The surface that this nanobody covers is formed mainly by neighbouring helices and a hydrophobic groove between them, lined in part by strand residues. It belongs to an integrase catalytic domain-containing protein from Vibrionales.

Target sequence: MLRTIGVIFVSVMLNGCQTSPVESNWLADYRATVISSQLPQELGSVTLVDAKSKANIVTLIFVKKKTLDMDSLIEQVAVSFCDNTEIRLLLESGISYRIITLGKNKIVENLNVISLTQCPH

Starting nanobody: EVQLVESGGGLVQPGGSLRLSCAASGFTFSSSWMSWVRQAPGKGLEWIGRIRSSGSTYYNPSLKSLVTISRDNSKNTLYLQMNSLRAEDTATYYCARLERSSSSNPWGPLFGKLYWGQGTTVTVSS

Folding the sequences together gives this model.
Amino acid sequence: MLRTIGVIFVSVMLNGCQTSPVESNWLADYRATVISSQLPQELGSVTLVDAKSKANIVTLIFVKKKTLDMDSLIEQVAVSFCDNTEIRLLLESGISYRIITLGKNKIVENLNVISLTQCPH
Amino acid sequence: EVQLVESGGGLVQPGGSLRLSCAASGFTFSSSWMSWVRQAPGKGLEWIGRIRSSGSTYYNPSLKSLVTISRDNSKNTLYLQMNSLRAEDTATYYCARLERSSSSNPWGPLFGKLYWGQGTTVTVSS
């Protein structure tokens, strides 16, 4: 158990990154930074336009390109995250993903959360 | 062996300007996406912006008026120009290479990895 967390820290602690206390806050910052380095990202019927972190929450801001069943899409994303070894470890460390979907005129149309509690096991 | 070496940090007065450089080697710089990231003392990481191989830039909205990222592919060098510096801009600044991953949806477990240099320290102080 401690070694799994240590492995995540070793992967993140390359040259010039220091962690003192640790765990979910710094990991959220790192994930938001990785995602932001690829923005904007076209992902089918949505475009990811912003990624931010605060404490243990990574906030992702999408813009819809067309009418879309976001709840169904988020359900698929949650399965994908829970089945990915690296993301699963982040969820287990207390990271959650807050997903804001903007429609026309930049109005929030959906808010979804993916955390460990959404994983089937 | 991938190497990223930042330089140009130092002490600068509030309101001043500074240009940081990042020398890259060990990979094809001209086809790579690059980012600048900073960490203030006692704080978490803050993404500054990225530049694609094409030269197209995208910035953290809170910093966008203060920074400019550029690249010189003939010199394998990434640049960060910073203007109107404030005490809160005191940080270690890192250049980073994005290793993109290709994956299918749903949202390809939120993308690739960053590889970082050792950083250069900027202190904004009277």

Residues are numbered sequentially along each chain, without an antibody scheme. The binder's framework lies against target D29, Y30, T33 and S37, while CDR3 reaches into the groove around target I35, L43 and F81. All structures and effects on binding described here are computed predictions, not laboratory measurements. Each trial is compared with the working design, the best so far.

Trial 1 makes F111A in CDR3, removing a ring that contacts target I35, Q38, Q41, L43 and L48. The variant is predicted to bind far more tightly and becomes the working design. The binder shifts: A111 meets target E86, W107 reaches target F81, and the P109 backbone hydrogen-bonds to target Q38. Despite its contacts, the ring may have kept the loop from seating well.

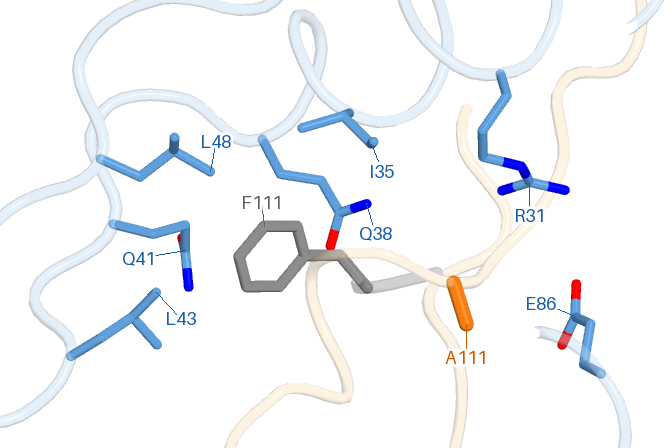
F111A near target I35, Q38, L43 and E86, with the old side chain gray, the new one orange and target residues blue. Here and below, any dashes link polar atoms that lie close in one sampled model; only those that persist from model to model count as bonds in the text.

Trial 2 tests P106W, at a CDR3 proline that only grazes target L43. Predicted binding is about the same, so proline stays. The tryptophan rests against target L43 and V77, but binder W107 gives up L43 and binder N105 loses its hydrogen bond to target S80, so gains and losses may cancel.

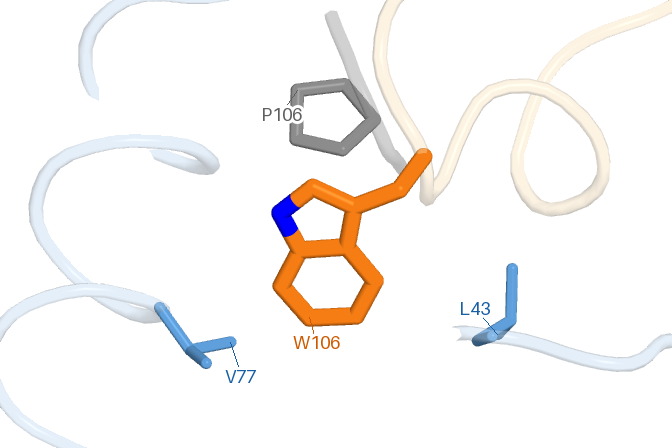
P106W beside target L43 and V77.

Trial 3 is Y58M+N105S. In CDR2, Y58 contacts target L39 and P40 and hydrogen-bonds to the V49 backbone; in CDR3, N105 bonds to the backbone of target S80. The pair is predicted to bind more tightly, and both mutations carry forward. M58 keeps only target L39, while S105 and the binder's P106 backbone both hydrogen-bond to target S80. This may steady the loop, though the two mutations are not separated here.

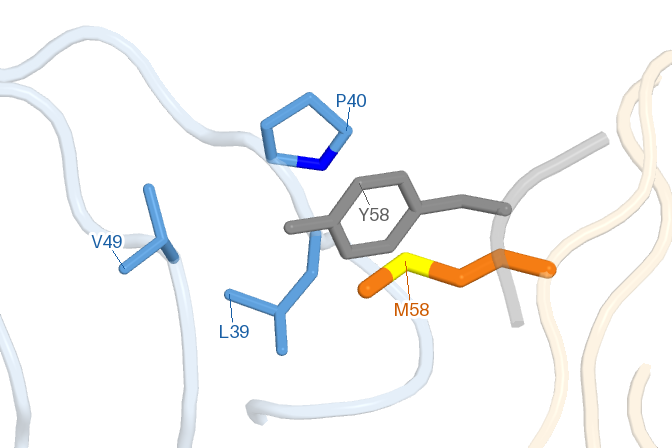
Y58M with target L39, P40 and V49.

Trial 4 introduces S54D at a CDR2 position with no lasting target contact. Predicted binding is essentially unchanged, and the mutation is set aside. Aspartate finds no partner either, which probably explains the indifference.

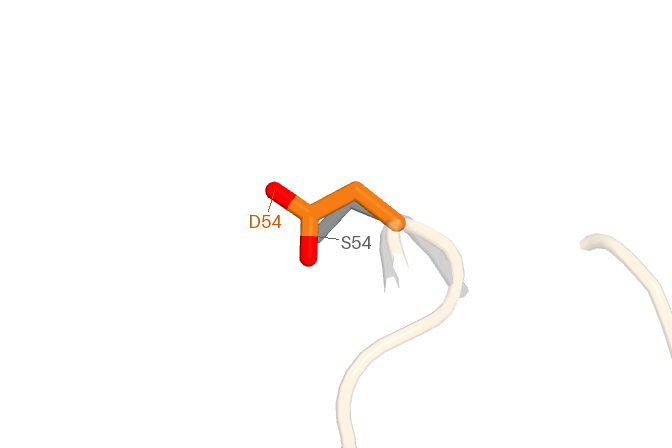
S54D, with no target residue close enough to draw.

Trial 5, L110F, enlarges a CDR3 leucine lying against target I35 and L43. This design is predicted to bind much more weakly and is dropped. The ring adds target L48, L60 and F81, but binder S105 and P106 lose their bonds to target S80. Fitting the bulkier group into the groove may pull the rest of the loop out of place.

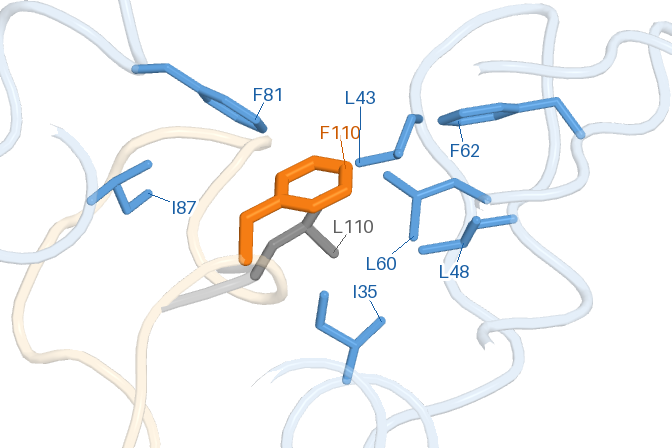
L110F among target I35, L43, L48, L60 and F81.

Trial 6 combines W33F+S105N. W33 in CDR1 leans on target Q38, and S105 hydrogen-bonds to target S80. The variant is predicted to bind far more weakly, so neither is kept. In a shifted pose, F33 merely brushes target S37 and N105 has no steady partner. Either lost anchor could be responsible.

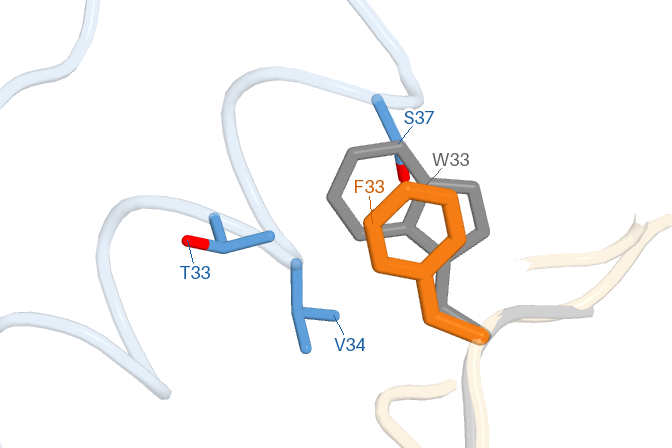
W33F near target T33, V34 and S37, with the old binder laid onto the new pose.

Trial 7 makes S54D+M58Y+P109F+A111I. Beforehand, S54 has no steady contact, M58 touches target L39, the P109 backbone bonds to target Q38, and A111 touches target I87. Predicted to bind more tightly, this becomes the working design. F109 retains the backbone bond and lies against target I35, Q41 and L48, all once contacted by binder F111. I111 covers target E86 and I87 and bonds through its backbone to R31. Y58 regains its original contacts, and D54 remains free. Better hydrophobic filling plausibly outweighs the lost bonds to target S80, but no single mutation can take the credit.

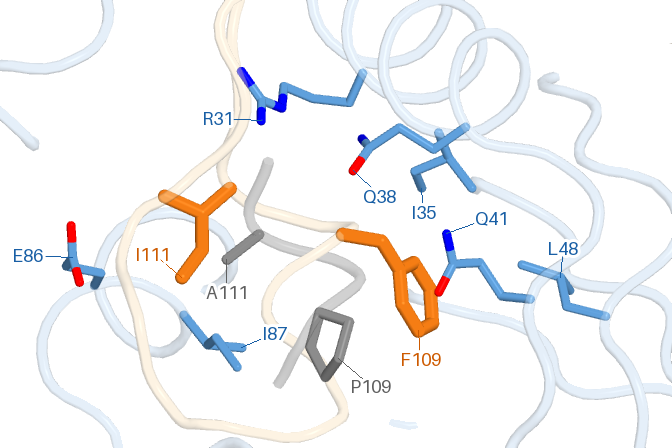
P109F and A111I with target R31, I35, Q41, L48, E86 and I87.

Trial 8 is R50Y+L98F+P106A+I111L. R50 in CDR2 contacts target S37 and bonds to the L39 backbone. In CDR3, L98 meets target S37 and Q38, P106 grazes target L43, and I111 engages target R31, E86 and I87. The combination is predicted to bind far more weakly and is discarded. No reliable pose emerges, so contacts cannot identify the cause.

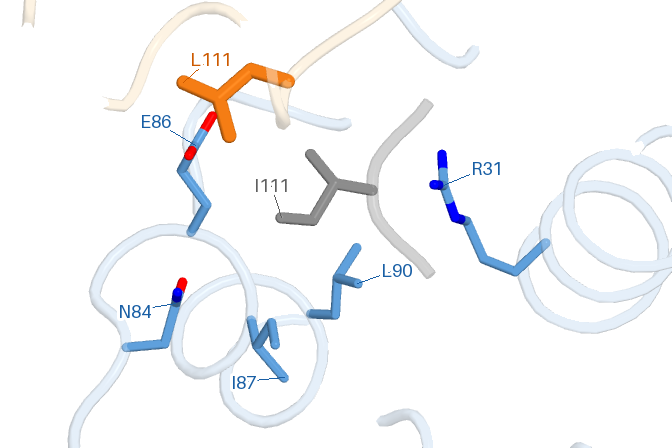
I111L near target R31, E86 and I87, with the variant laid onto the earlier design's pose.

Trial 9 tests I111Y+G112A. Both original residues bond to target R31 through their backbones, and I111 also touches target E86 and I87. The working design stands, as the variant is predicted to bind much more weakly. Y111 adds target N84 but loses the R31 bond, which A112 retains. An aromatic ring may be too large here, although losing glycine's flexibility could also matter.

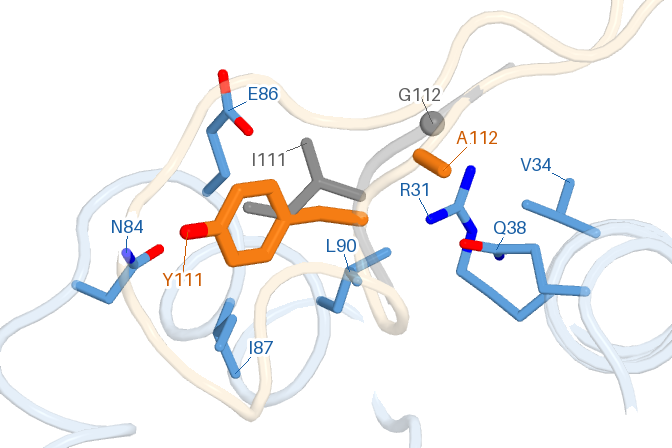
I111Y and G112A near target R31, N84, E86 and I87.

Trial 10 brings R52E+S105N+G112A+K113M. Apart from G112's bond to target R31, the old contacts are faint: R52 in CDR2 with target Q38 to P40, S105 with target N84 and I87, and K113 with target Y30 and V34. The set is predicted to bind more weakly and is not retained. M113 settles against target Y30, but binder S35 loses its bond to target S37, and binder W47 leaves target T33 and L39. Disturbed framework contacts may account for the decline.

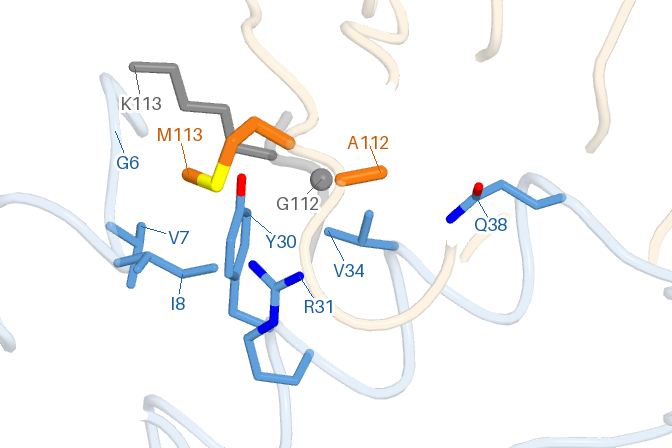
K113M and G112A with target Y30, R31 and V34.

Trial 11, Y58H, replaces the tyrosine that engages target L39, P40 and V49. Predicted binding hardly moves, and tyrosine remains. Histidine contacts only target L39, suggesting that the other interactions contribute little.

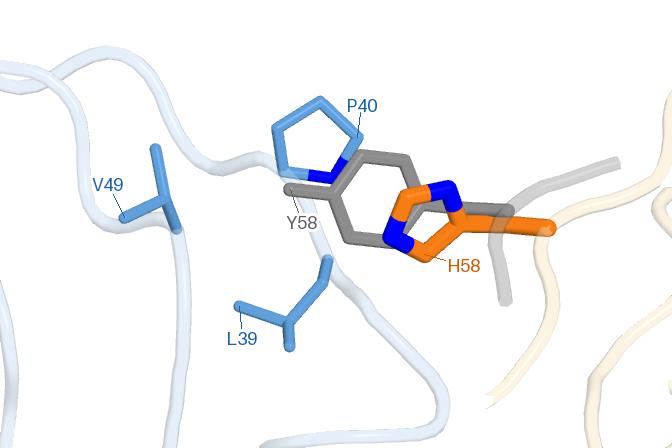
Y58H beside target L39, P40 and V49.

Trial 12 is S32Y+R52E+I111A+G112A. S32 in CDR1 has no steady partner and R52 skims target Q38 to P40. I111 and G112 bond to target R31, with I111 also against target E86 and I87. This variant is predicted to bind more weakly and is left behind. The pose shifts, A111 keeps only target E86, and binder S35 and W47 lose the same contacts as in trial 10. The shared R52E and G112A could underlie that pattern.

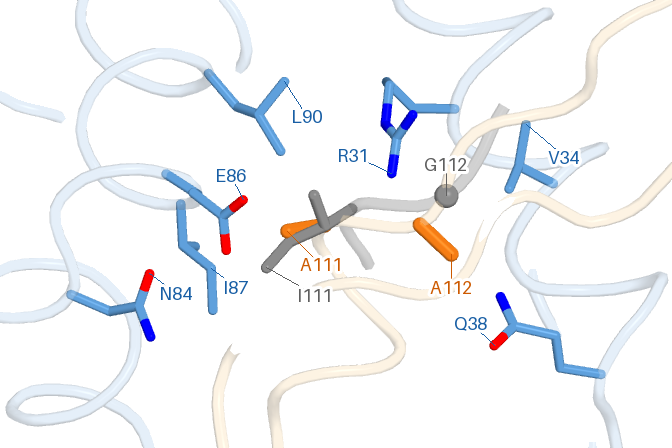
I111A and G112A near target R31, E86 and I87.

Trial 13 makes S32Y+R52E+I111G+G112A, starting from the same contacts but removing the side chain at binder position 111 entirely. It is predicted to bind more weakly than the working design, which stays. G111 scarcely reaches target R31 and E86, and the framework losses recur. Losing isoleucine's nonpolar surface probably contributes, though its effect is not isolated.

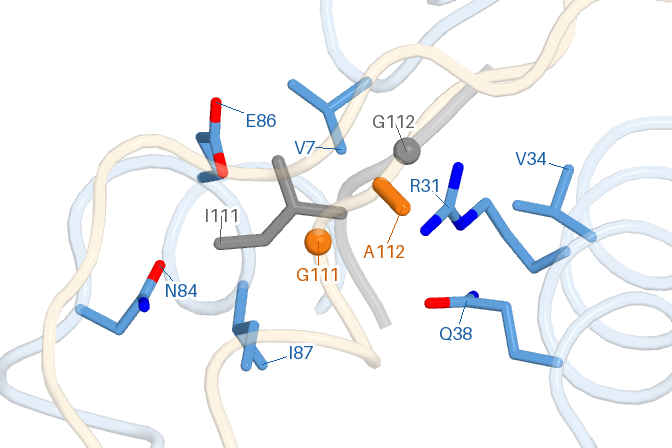
I111G and G112A near target R31, E86 and I87.

Trial 14 tests Y58M alone, again replacing the ring beside target L39, P40 and V49. The variant is predicted to bind about as tightly and is not adopted. M58 holds only target L39. This hints that N105S drove the gain in trial 3, although the surrounding design differs.

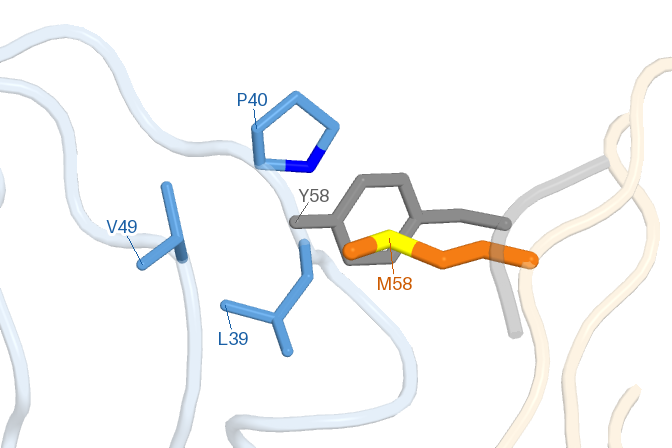
Y58M beside target L39, P40 and V49.

Trial 15 combines L98F+S105T+G112R+L114K, all in CDR3. L98 contacts target S37 and Q38, S105 brushes target N84 and I87, and G112 bonds to target R31. L114 rests on target T33 and V34 with a backbone bond to Y30. Predicted to bind far more weakly, the set is rejected. The binder cannot be placed with confidence, so contacts offer no explanation; a charged lysine may simply suit leucine's site poorly.

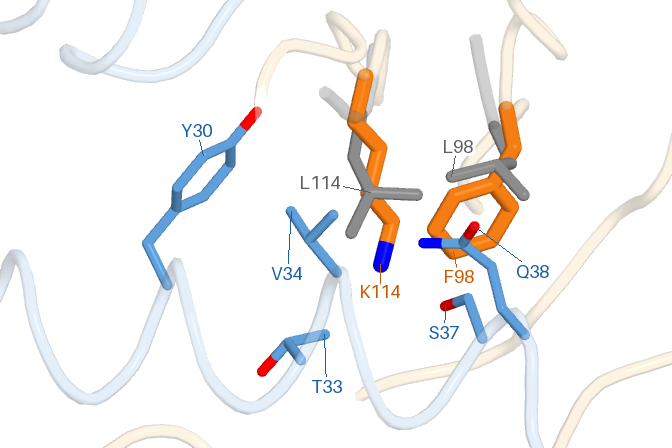
L114K and L98F near target T33, V34, S37 and Q38, with the variant laid onto the earlier design's pose.

Trial 16 is R52T+E99Q+I111Y+L114F. R52 skims target Q38 to P40, E99 in CDR3 has no steady contact, I111 engages target R31, E86 and I87, and L114 meets target Y30, T33 and V34. The result is predicted to bind much more weakly and is dropped. F114 extends to target S37, but binder S35 and L98 lose that residue, and Y111 again lacks the bond to target R31. Crowding by either new ring is plausible.

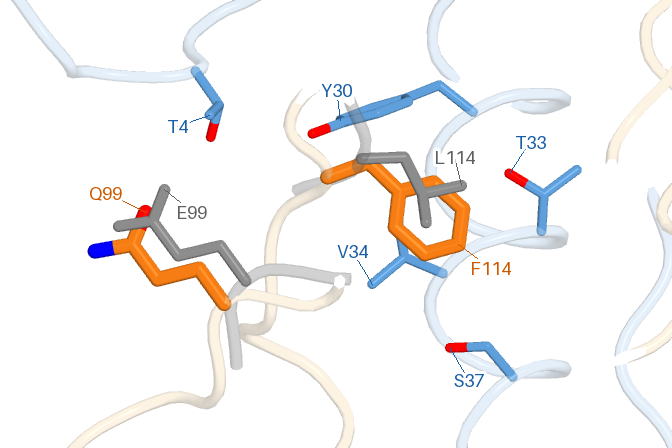
L114F and E99Q with target Y30, T33, V34 and S37.

The best design overall comes from trial 7. It carries S54D+N105S+P109F+F111I relative to the start, has a confidently modelled interface, and is predicted to bind far more tightly than the starting nanobody.

Final sequence: EVQLVESGGGLVQPGGSLRLSCAASGFTFSSSWMSWVRQAPGKGLEWIGRIRSDGSTYYNPSLKSLVTISRDNSKNTLYLQMNSLRAEDTATYYCARLERSSSSSPWGFLIGKLYWGQGTTVTVSS

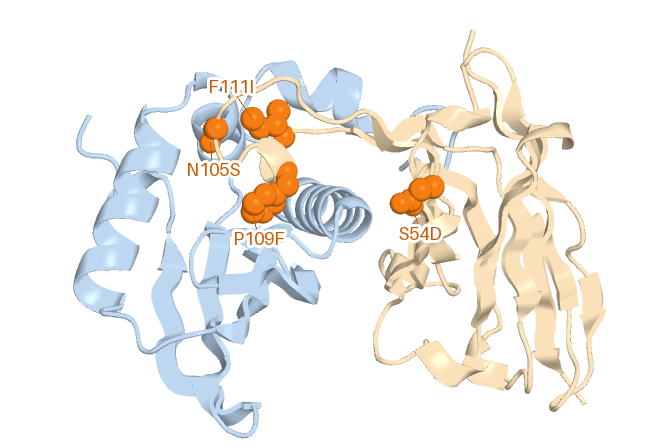
The whole final complex, with the target pale blue, the binder pale orange and side chains that differ from the start as orange spheres.

Against this target, the predictions favor a CDR3 with carefully placed hydrophobic bulk: W107 against target L43, F62, V77 and F81, an aromatic at 109 against target I35 and L48, and leucine rather than phenylalanine at 110. At binder position 111 they favor a nonaromatic side chain, with isoleucine covering target E86 and I87 in the best design. The binder backbone at 110 to 112 holds target R31, while binder S35, W47, R50, L98 and L114 grip the target helix from T33 to Q38. Binder position 54 accepts serine or aspartate, and 58 accepts tyrosine, histidine or methionine.

The predictions disfavor aromatic rings at binder positions 110 and 111, even when these add contacts. They also lean toward preserving binder W33, R50, R52, L98, G112 and L114, though that evidence comes only from combined mutations.